The starting design is a 69-residue minibinder that lays two helices and their connecting loop against a BTB domain-containing protein from Anisakis simplex. All structures and outcomes described here are computed, and none has been tested in the laboratory.

The target sequence is MFSQPSMIEAEKGIIEIMDSDYISVRAMLEYMYCGSTVKIENNVESVLALSEKYAIKPLKEFCGNYLASKINTNNLGETAAIAEMYSSIPLIKRCARYLSENRISVLRSKGWEELKKHNPELAIRLLEHSM

The starting binder is SSSSLLANLSPAERDRFLRELLEALAARREAGLPPVSEEIFEAVVARLFGEPGATDREIEEAIREVLGR

In silico complex, binder last:
């Protein structure tokens, strides 16, 4: 019944926030509902945050395994930052393993240059873990 | 105006409700029960995010089925 112009813009703002929460919360519920979810690929960090918030260890592992399966030279630093943010020791180890196995390619990559510039402490920790 | 269940609850109430829902879904799966129907699951999702469409009775029944009440 209510369709006022000012309320429409406020509700659109609310809807955009809920759409972001919607995608992540729905992905979490889908995982609990059927053991997998198709909405994770563009929302994995948000779903990981929800898994940590609600202490759903299998979902946290699912997100970590997904992230680990997508590690490449360009996203290694970002993936490691996510792993540290959510205290995922297994994912950090997978990042360090990737670095160790792909050292020349990673160290020559633009992604590594950006990591050293913007988060040099993480770059050092990754090198230490990869030894 | 539509009202989302999640938007109308305080943060603590939202967390408690979602925990109950997640626990119910997990318990159903661990008990080896078939998943609730897709229709029921979608009705619950619609209620959580304030989507219109189902009658209050249908939504109530869907939530009760998922929560095991």
């Amino acid at each position: 019944m209510f369709s006022q112009p000012s309320m429409i813009e406020a509700e659109k703002g609310i809807i955009e926030i809920m759409d972001s929460d919607y995608i992540s919360v729905r992905a979490m519920l889908e995982y609990m509902y059927c053991g997998s979810t198709v909405k994770i690929e563009n929302n994995v960090e948000s779903v990981l945050a929800l898994s940590e918030k609600y202490a759903i260890k299998p979902l946290k592992e699912f997100c970590g395994n997904y992230l680990a399966s997508k590690i490449n030279t360009n996203n290694l630093g970002e993936t490691a930052a996510i792993a540290e943010m959510y205290s995922s020791i297994p994912l950090i180890k997978r990042c360090a393993r990737y670095l160790s196995e792909n050292r020349i390619s990673v160290l020559r990559s633009k992604g590594w240059e950006e990591l050293k510039k913007h988060n040099p402490e993480l770059a050092i920790r990754l090198l230490e873990h990869s030894m | 105006s539509s009202s989302s269940l999640l938007a109308n609850l305080s943060p603590a109430e939202r967390d408690r409700f979602l925990r109950e829902l997640l626990e119910a879904l997990a318990a159903r799966r661990e008990a080896g029960l078939p998943p609730v129907s897709e229709e029921i699951f979608e009705a619950v999702v619609a209620r959580l995010f304030g989507e219109p469409g189902a009658t209050d009775r249908e939504i109530e029944e869907a939530i009760r089925e998922v929560l095991g009440r």

On the binder's first helix, L18, L21, L22 and L25 cover a largely nonpolar surface formed by target L29, M28, M32, Y54 and I56, while D15 forms a salt bridge with target K53. The loop wraps target Y33. From the second helix, F41 meets target L29, E30 and Y33, V45 and F49 rest on target Y22, and E42 pairs with target R26. Each candidate is compared with the best design so far, called the template, which is initially the starting design.

The first candidate, L22→D + E38→R, is strongly disfavored by the calculation. In the template, L22 packs against target M28, Y54 and I56, and the backbone of E38 hydrogen-bonds to target Y33. The candidate has no reliable pose. Burying a carboxylate in the leucine's place is probably costly, although the charge reversal at position 38 may contribute.

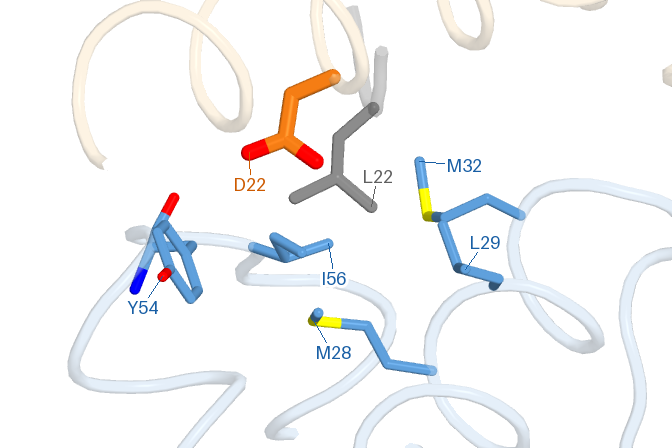
L22→D beside target M28, Y54 and I56, with the old side chain in gray, the new one in orange and target residues in blue. In every panel, a dashed line is a polar contact in that particular model; the discussion ignores those that don't recur across predictions.

F49→I is disfavored. The phenylalanine reaches target M18, Y22 and V25, whereas isoleucine keeps only the last two, and binder V36 loses its packing on target Y33. A new contact between V45 and target L29 apparently does not make up for the smaller side chain.

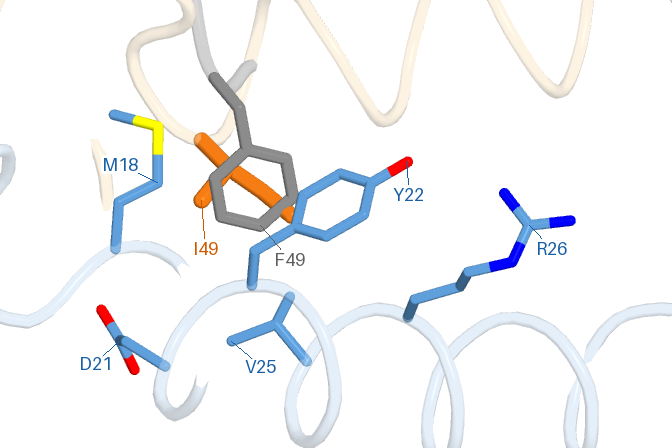
F49→I near target M18, Y22 and V25.

The calculation favors L5→P, which becomes the template. Neither residue makes a lasting contact with the target from this loop near the N-terminus, so the contacts do not explain the gain.

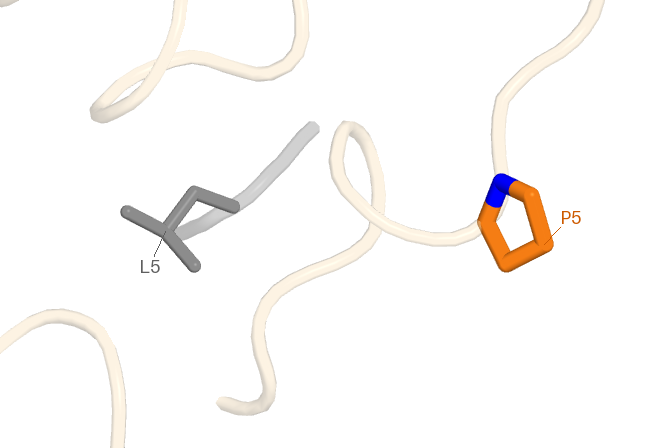
L5→P, with no target residue close enough to be drawn.

L21→D is disfavored. The leucine lies against target L29, but the aspartate only grazes target Y33. The binder shifts, and its loop rearranges, with P35 moving from target Y33 to C34. A charge seems poorly suited to this nonpolar face.

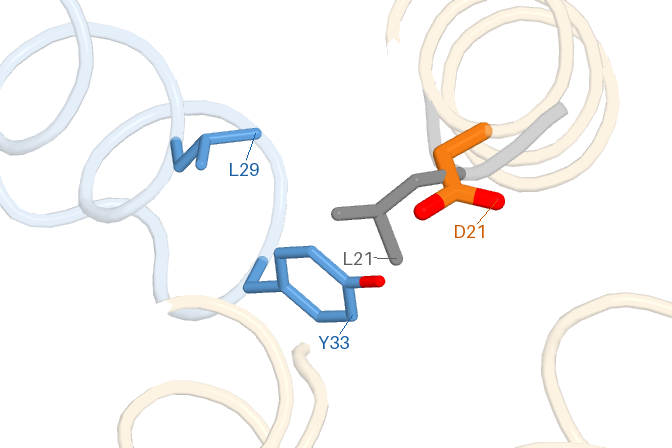
L21→D with target L29 and Y33.

V45→Y is heavily disfavored. Valine fits against target Y22, while the tyrosine candidate cannot be placed with confidence. The likely cause is a ring too bulky for the space between the second helix and the target.

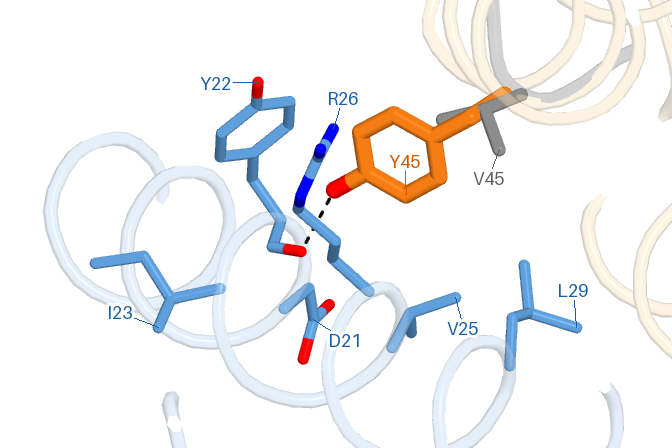
V45→Y among target Y22, V25, R26 and L29.

The calculation disfavors A26→I + L48→I. Position 26 goes from brushing target M32 to packing against it, and position 48 keeps only one of its two marginal contacts, retaining target L29 but not V25. Although V45 gains target R26, binder L18 and L21 both lose target L29. That loss may outweigh the added packing, but it cannot be assigned to either swap.

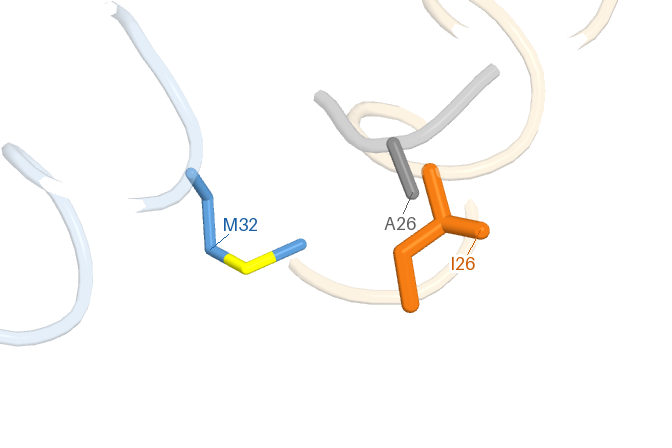
A26→I next to target M32.

F49→I, now made on the template carrying P5, is strongly disfavored. The phenylalanine here packs on target Y22 and V25, and with isoleucine no dependable pose emerges. The penalty differs in size between the two backgrounds, but both suggest that a broad ring suits this site better than a branched aliphatic side chain.

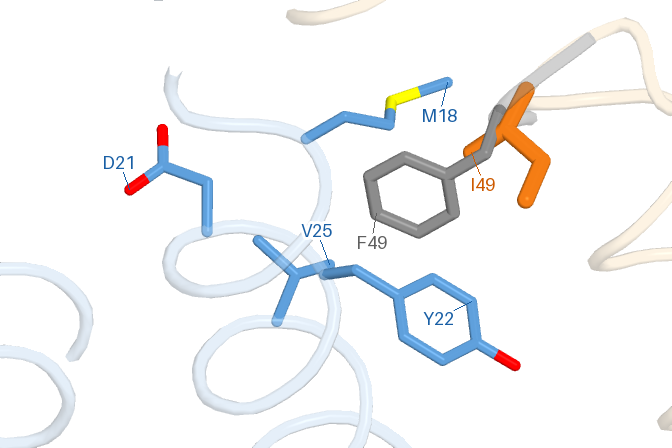
F49→I near target Y22 and V25.

L25→F is favored and is carried forward. Leucine packs only on target M32, while phenylalanine spans both M32 and L29. Binder L21 gives up its own contact with target L29, so the ring appears to take over that surface, joining two nonpolar residues under one side chain.

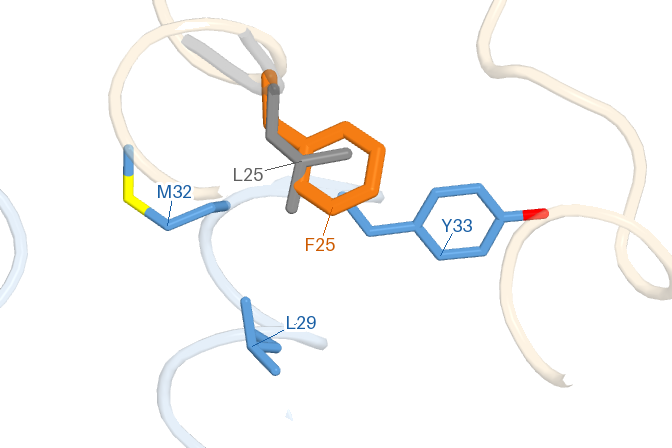
L25→F with target L29, M32 and Y33.

A26→I + E38→D is disfavored by the calculation. Isoleucine again packs on target M32, and D38 hydrogen-bonds to target Y33 in place of the backbone bond made by E38. These contacts offer no clear reason for the decline. A26→I has now appeared in two disfavored pairs, which casts suspicion on it without isolating it.

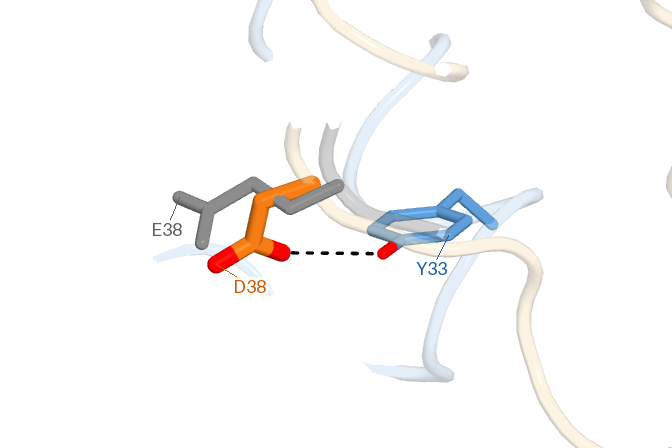
E38→D beside target Y33.

D15→E + E23→A is favored, and both swaps enter the template. Like the aspartate, E15 hydrogen-bonds to target Y54, but its longer side chain also packs against that residue. Position 23 has no persistent target contact before or after. The added packing is a plausible explanation, though a contribution from the helix-favoring alanine cannot be excluded.

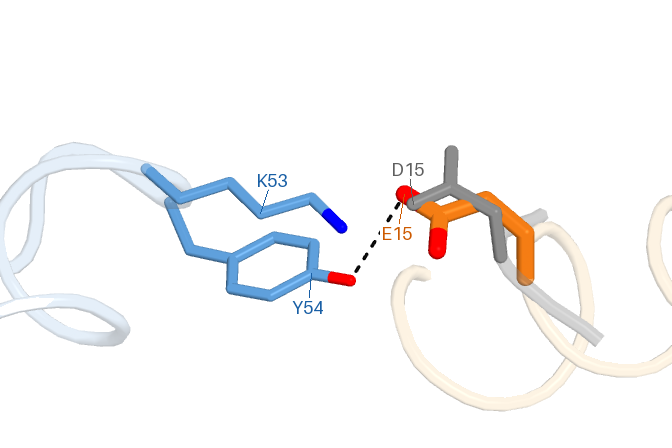
D15→E near target K53 and Y54.

The calculation strongly disfavors L18→R. In the current template, L18 sits among target V25, M28, L29 and Y54, and the arginine candidate finds no convincing pose. This hydrophobic pocket probably cannot accommodate a long, charged side chain.

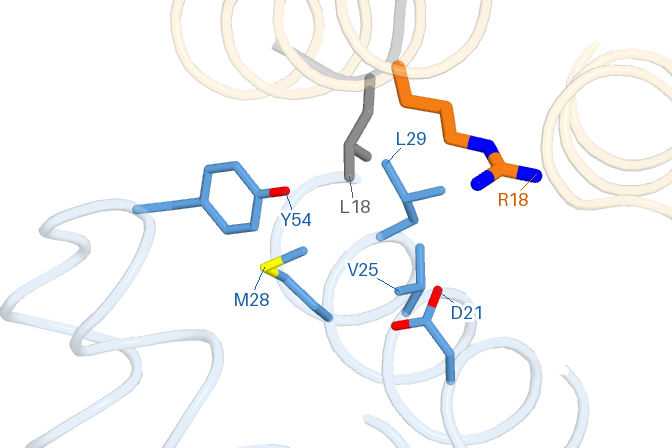
L18→R among target V25, M28, L29 and Y54.

E15→I + F41→T is disfavored by a wide margin, leaving the binder's placement uncertain. Isoleucine cannot make the glutamate's hydrogen bond to target Y54, and threonine is much smaller than the ring that covers target L29, E30 and Y33. With both helices altered, either change could be responsible.

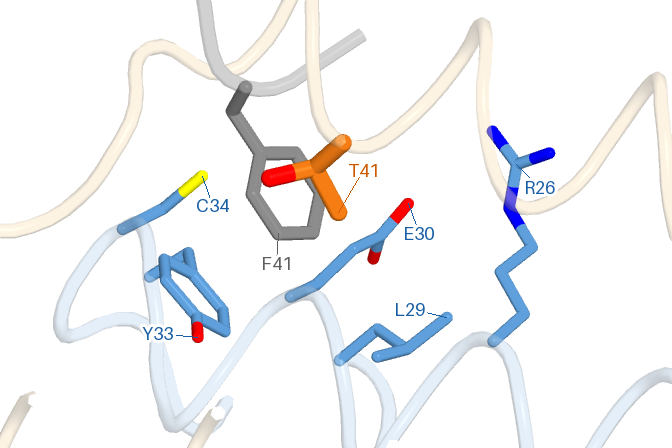
F41→T facing target L29, E30 and Y33.

F25→H + F41→L is disfavored. In this template both phenylalanines pack on target L29 and Y33. Histidine keeps target M32 and Y33 and adds hydrogen bonds to them but loses L29, while leucine keeps target L29 and E30 but loses Y33. The binder shifts, making new contacts from its first helix while giving up the P35 packing and V36 hydrogen bond at target Y33. The new polar bonds seem not to compensate for the disturbed packing.

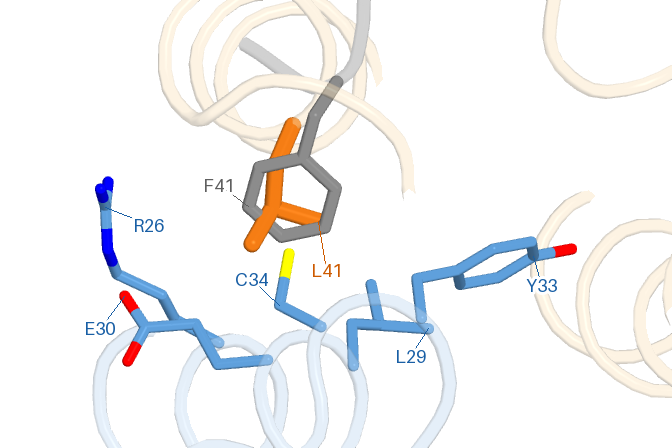
F41→L facing target L29, E30 and Y33.

R29→Q is neither favored nor disfavored, and the template keeps its arginine. R29 hydrogen-bonds to the backbone of target Y31, whereas glutamine merely skims target M32. That bond therefore appears to contribute little.

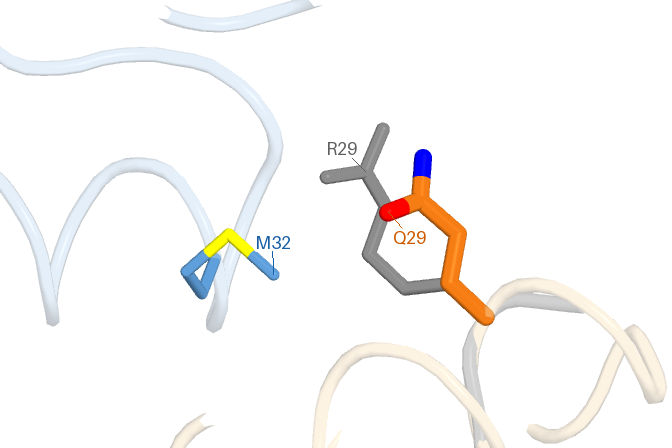
R29→Q near target M32.

E15→F + L18→H is strongly disfavored, and no trustworthy pose results. Phenylalanine removes the side-chain hydrogen bond to target Y54, and histidine brings a polar ring to the pocket of target V25, M28, L29 and Y54. The result agrees with L18→R in suggesting that the pocket resists polar groups, although the two swaps here are not separated.

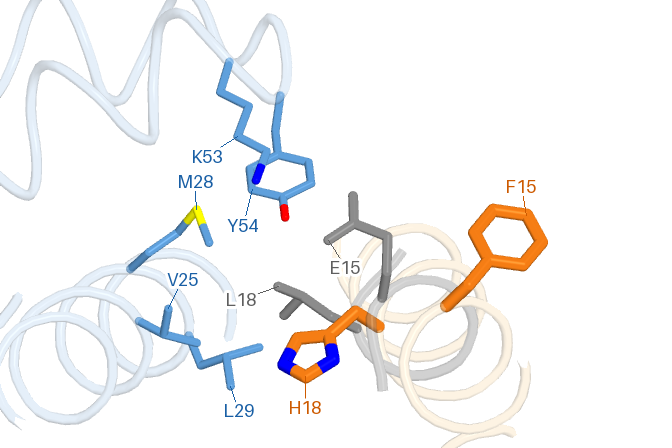
L18→H and E15→F with target V25, M28, L29, K53 and Y54.

The calculation weighs heavily against E15→K + F41→V, which also lacks a well-defined pose. Lysine replaces the acidic partner of target Y54 with a positive charge near target K53, and valine probably cannot span target L29, E30 and Y33 as the ring does. Every candidate that shrinks F41 is disfavored, but each also carries a second swap.

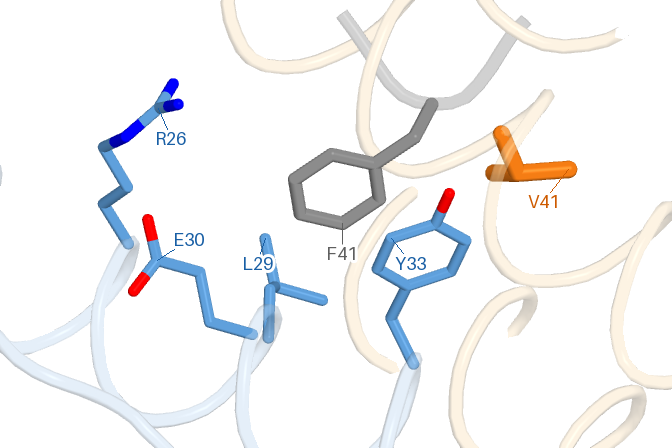
F41→V facing target L29, E30 and Y33.

L22→M is disfavored. Methionine retains target M28 and Y54 but exchanges I56 for M32. Elsewhere, L21 and F41 gain packing, while R29 and E38 lose their hydrogen bonds to the target. Since both side chains are hydrophobic, the leucine's branched shape and its contact with target I56 probably matter.

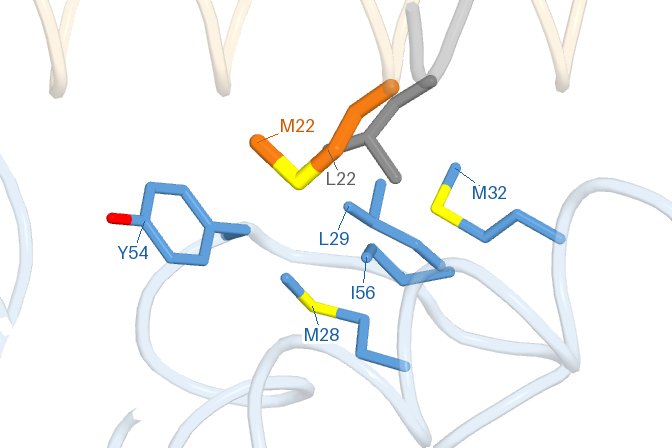
L22→M among target M28, M32, Y54 and I56.

R19→A is disfavored by the calculation. The arginine packs against target Y54, and alanine makes no sustained contact. The long side chain thus seems useful for the surface it offers to the tyrosine, even without a salt bridge.

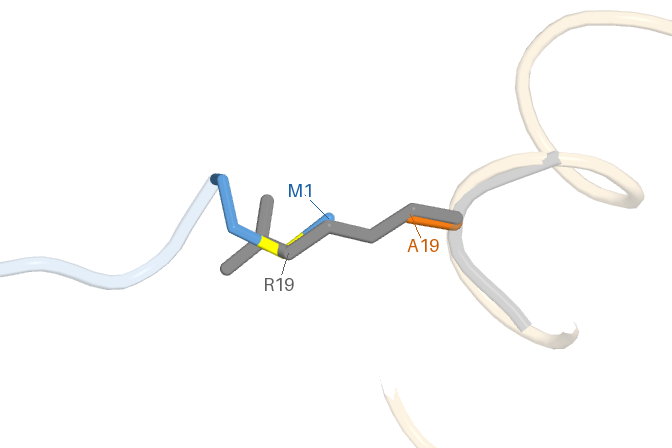
R19→A with target M1.

The best design overall carries L5→P + D15→E + E23→A + L25→F. The calculation strongly favors it over the start, and its interface is predicted with confidence.

Its sequence is SSSSPLANLSPAERERFLRELLAAFAARREAGLPPVSEEIFEAVVARLFGEPGATDREIEEAIREVLGR

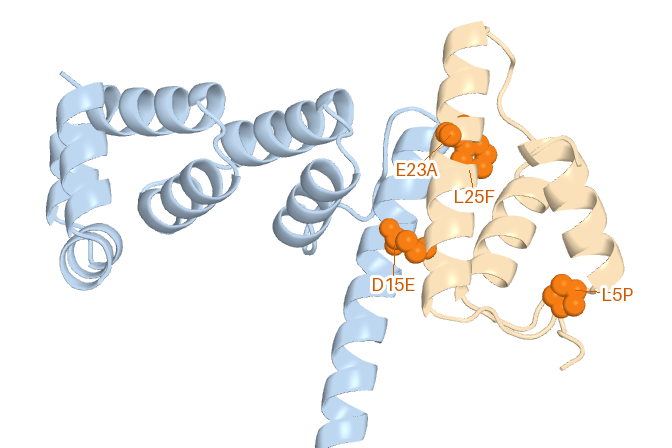
The final complex, with the target in pale blue, the binder in pale orange and side chains that differ from the start as orange spheres.

For this target, the predictions favor a hydrophobic core of binder L18, L22 and F25 over target V25, M28, L29, M32, Y54 and I56, with leucine preferred to methionine at position 22 and phenylalanine to leucine at position 25. Target Y54 is best flanked by a long side chain at binder position 19 and, on the evidence of paired swaps, a glutamate at position 15. On the second helix, the predictions favor a compact residue at position 45, an aromatic ring at 49 against target Y22 and V25, and probably another at 41, which joins the binder's loop in enclosing target Y33. Salt bridges from binder R14 and E42 to target D21 and R26 border this core in the model, though no swap tests them. The changes to avoid are charges at binder positions 18, 21 and probably 22, a large ring at 45, and smaller replacements for the interface phenylalanines.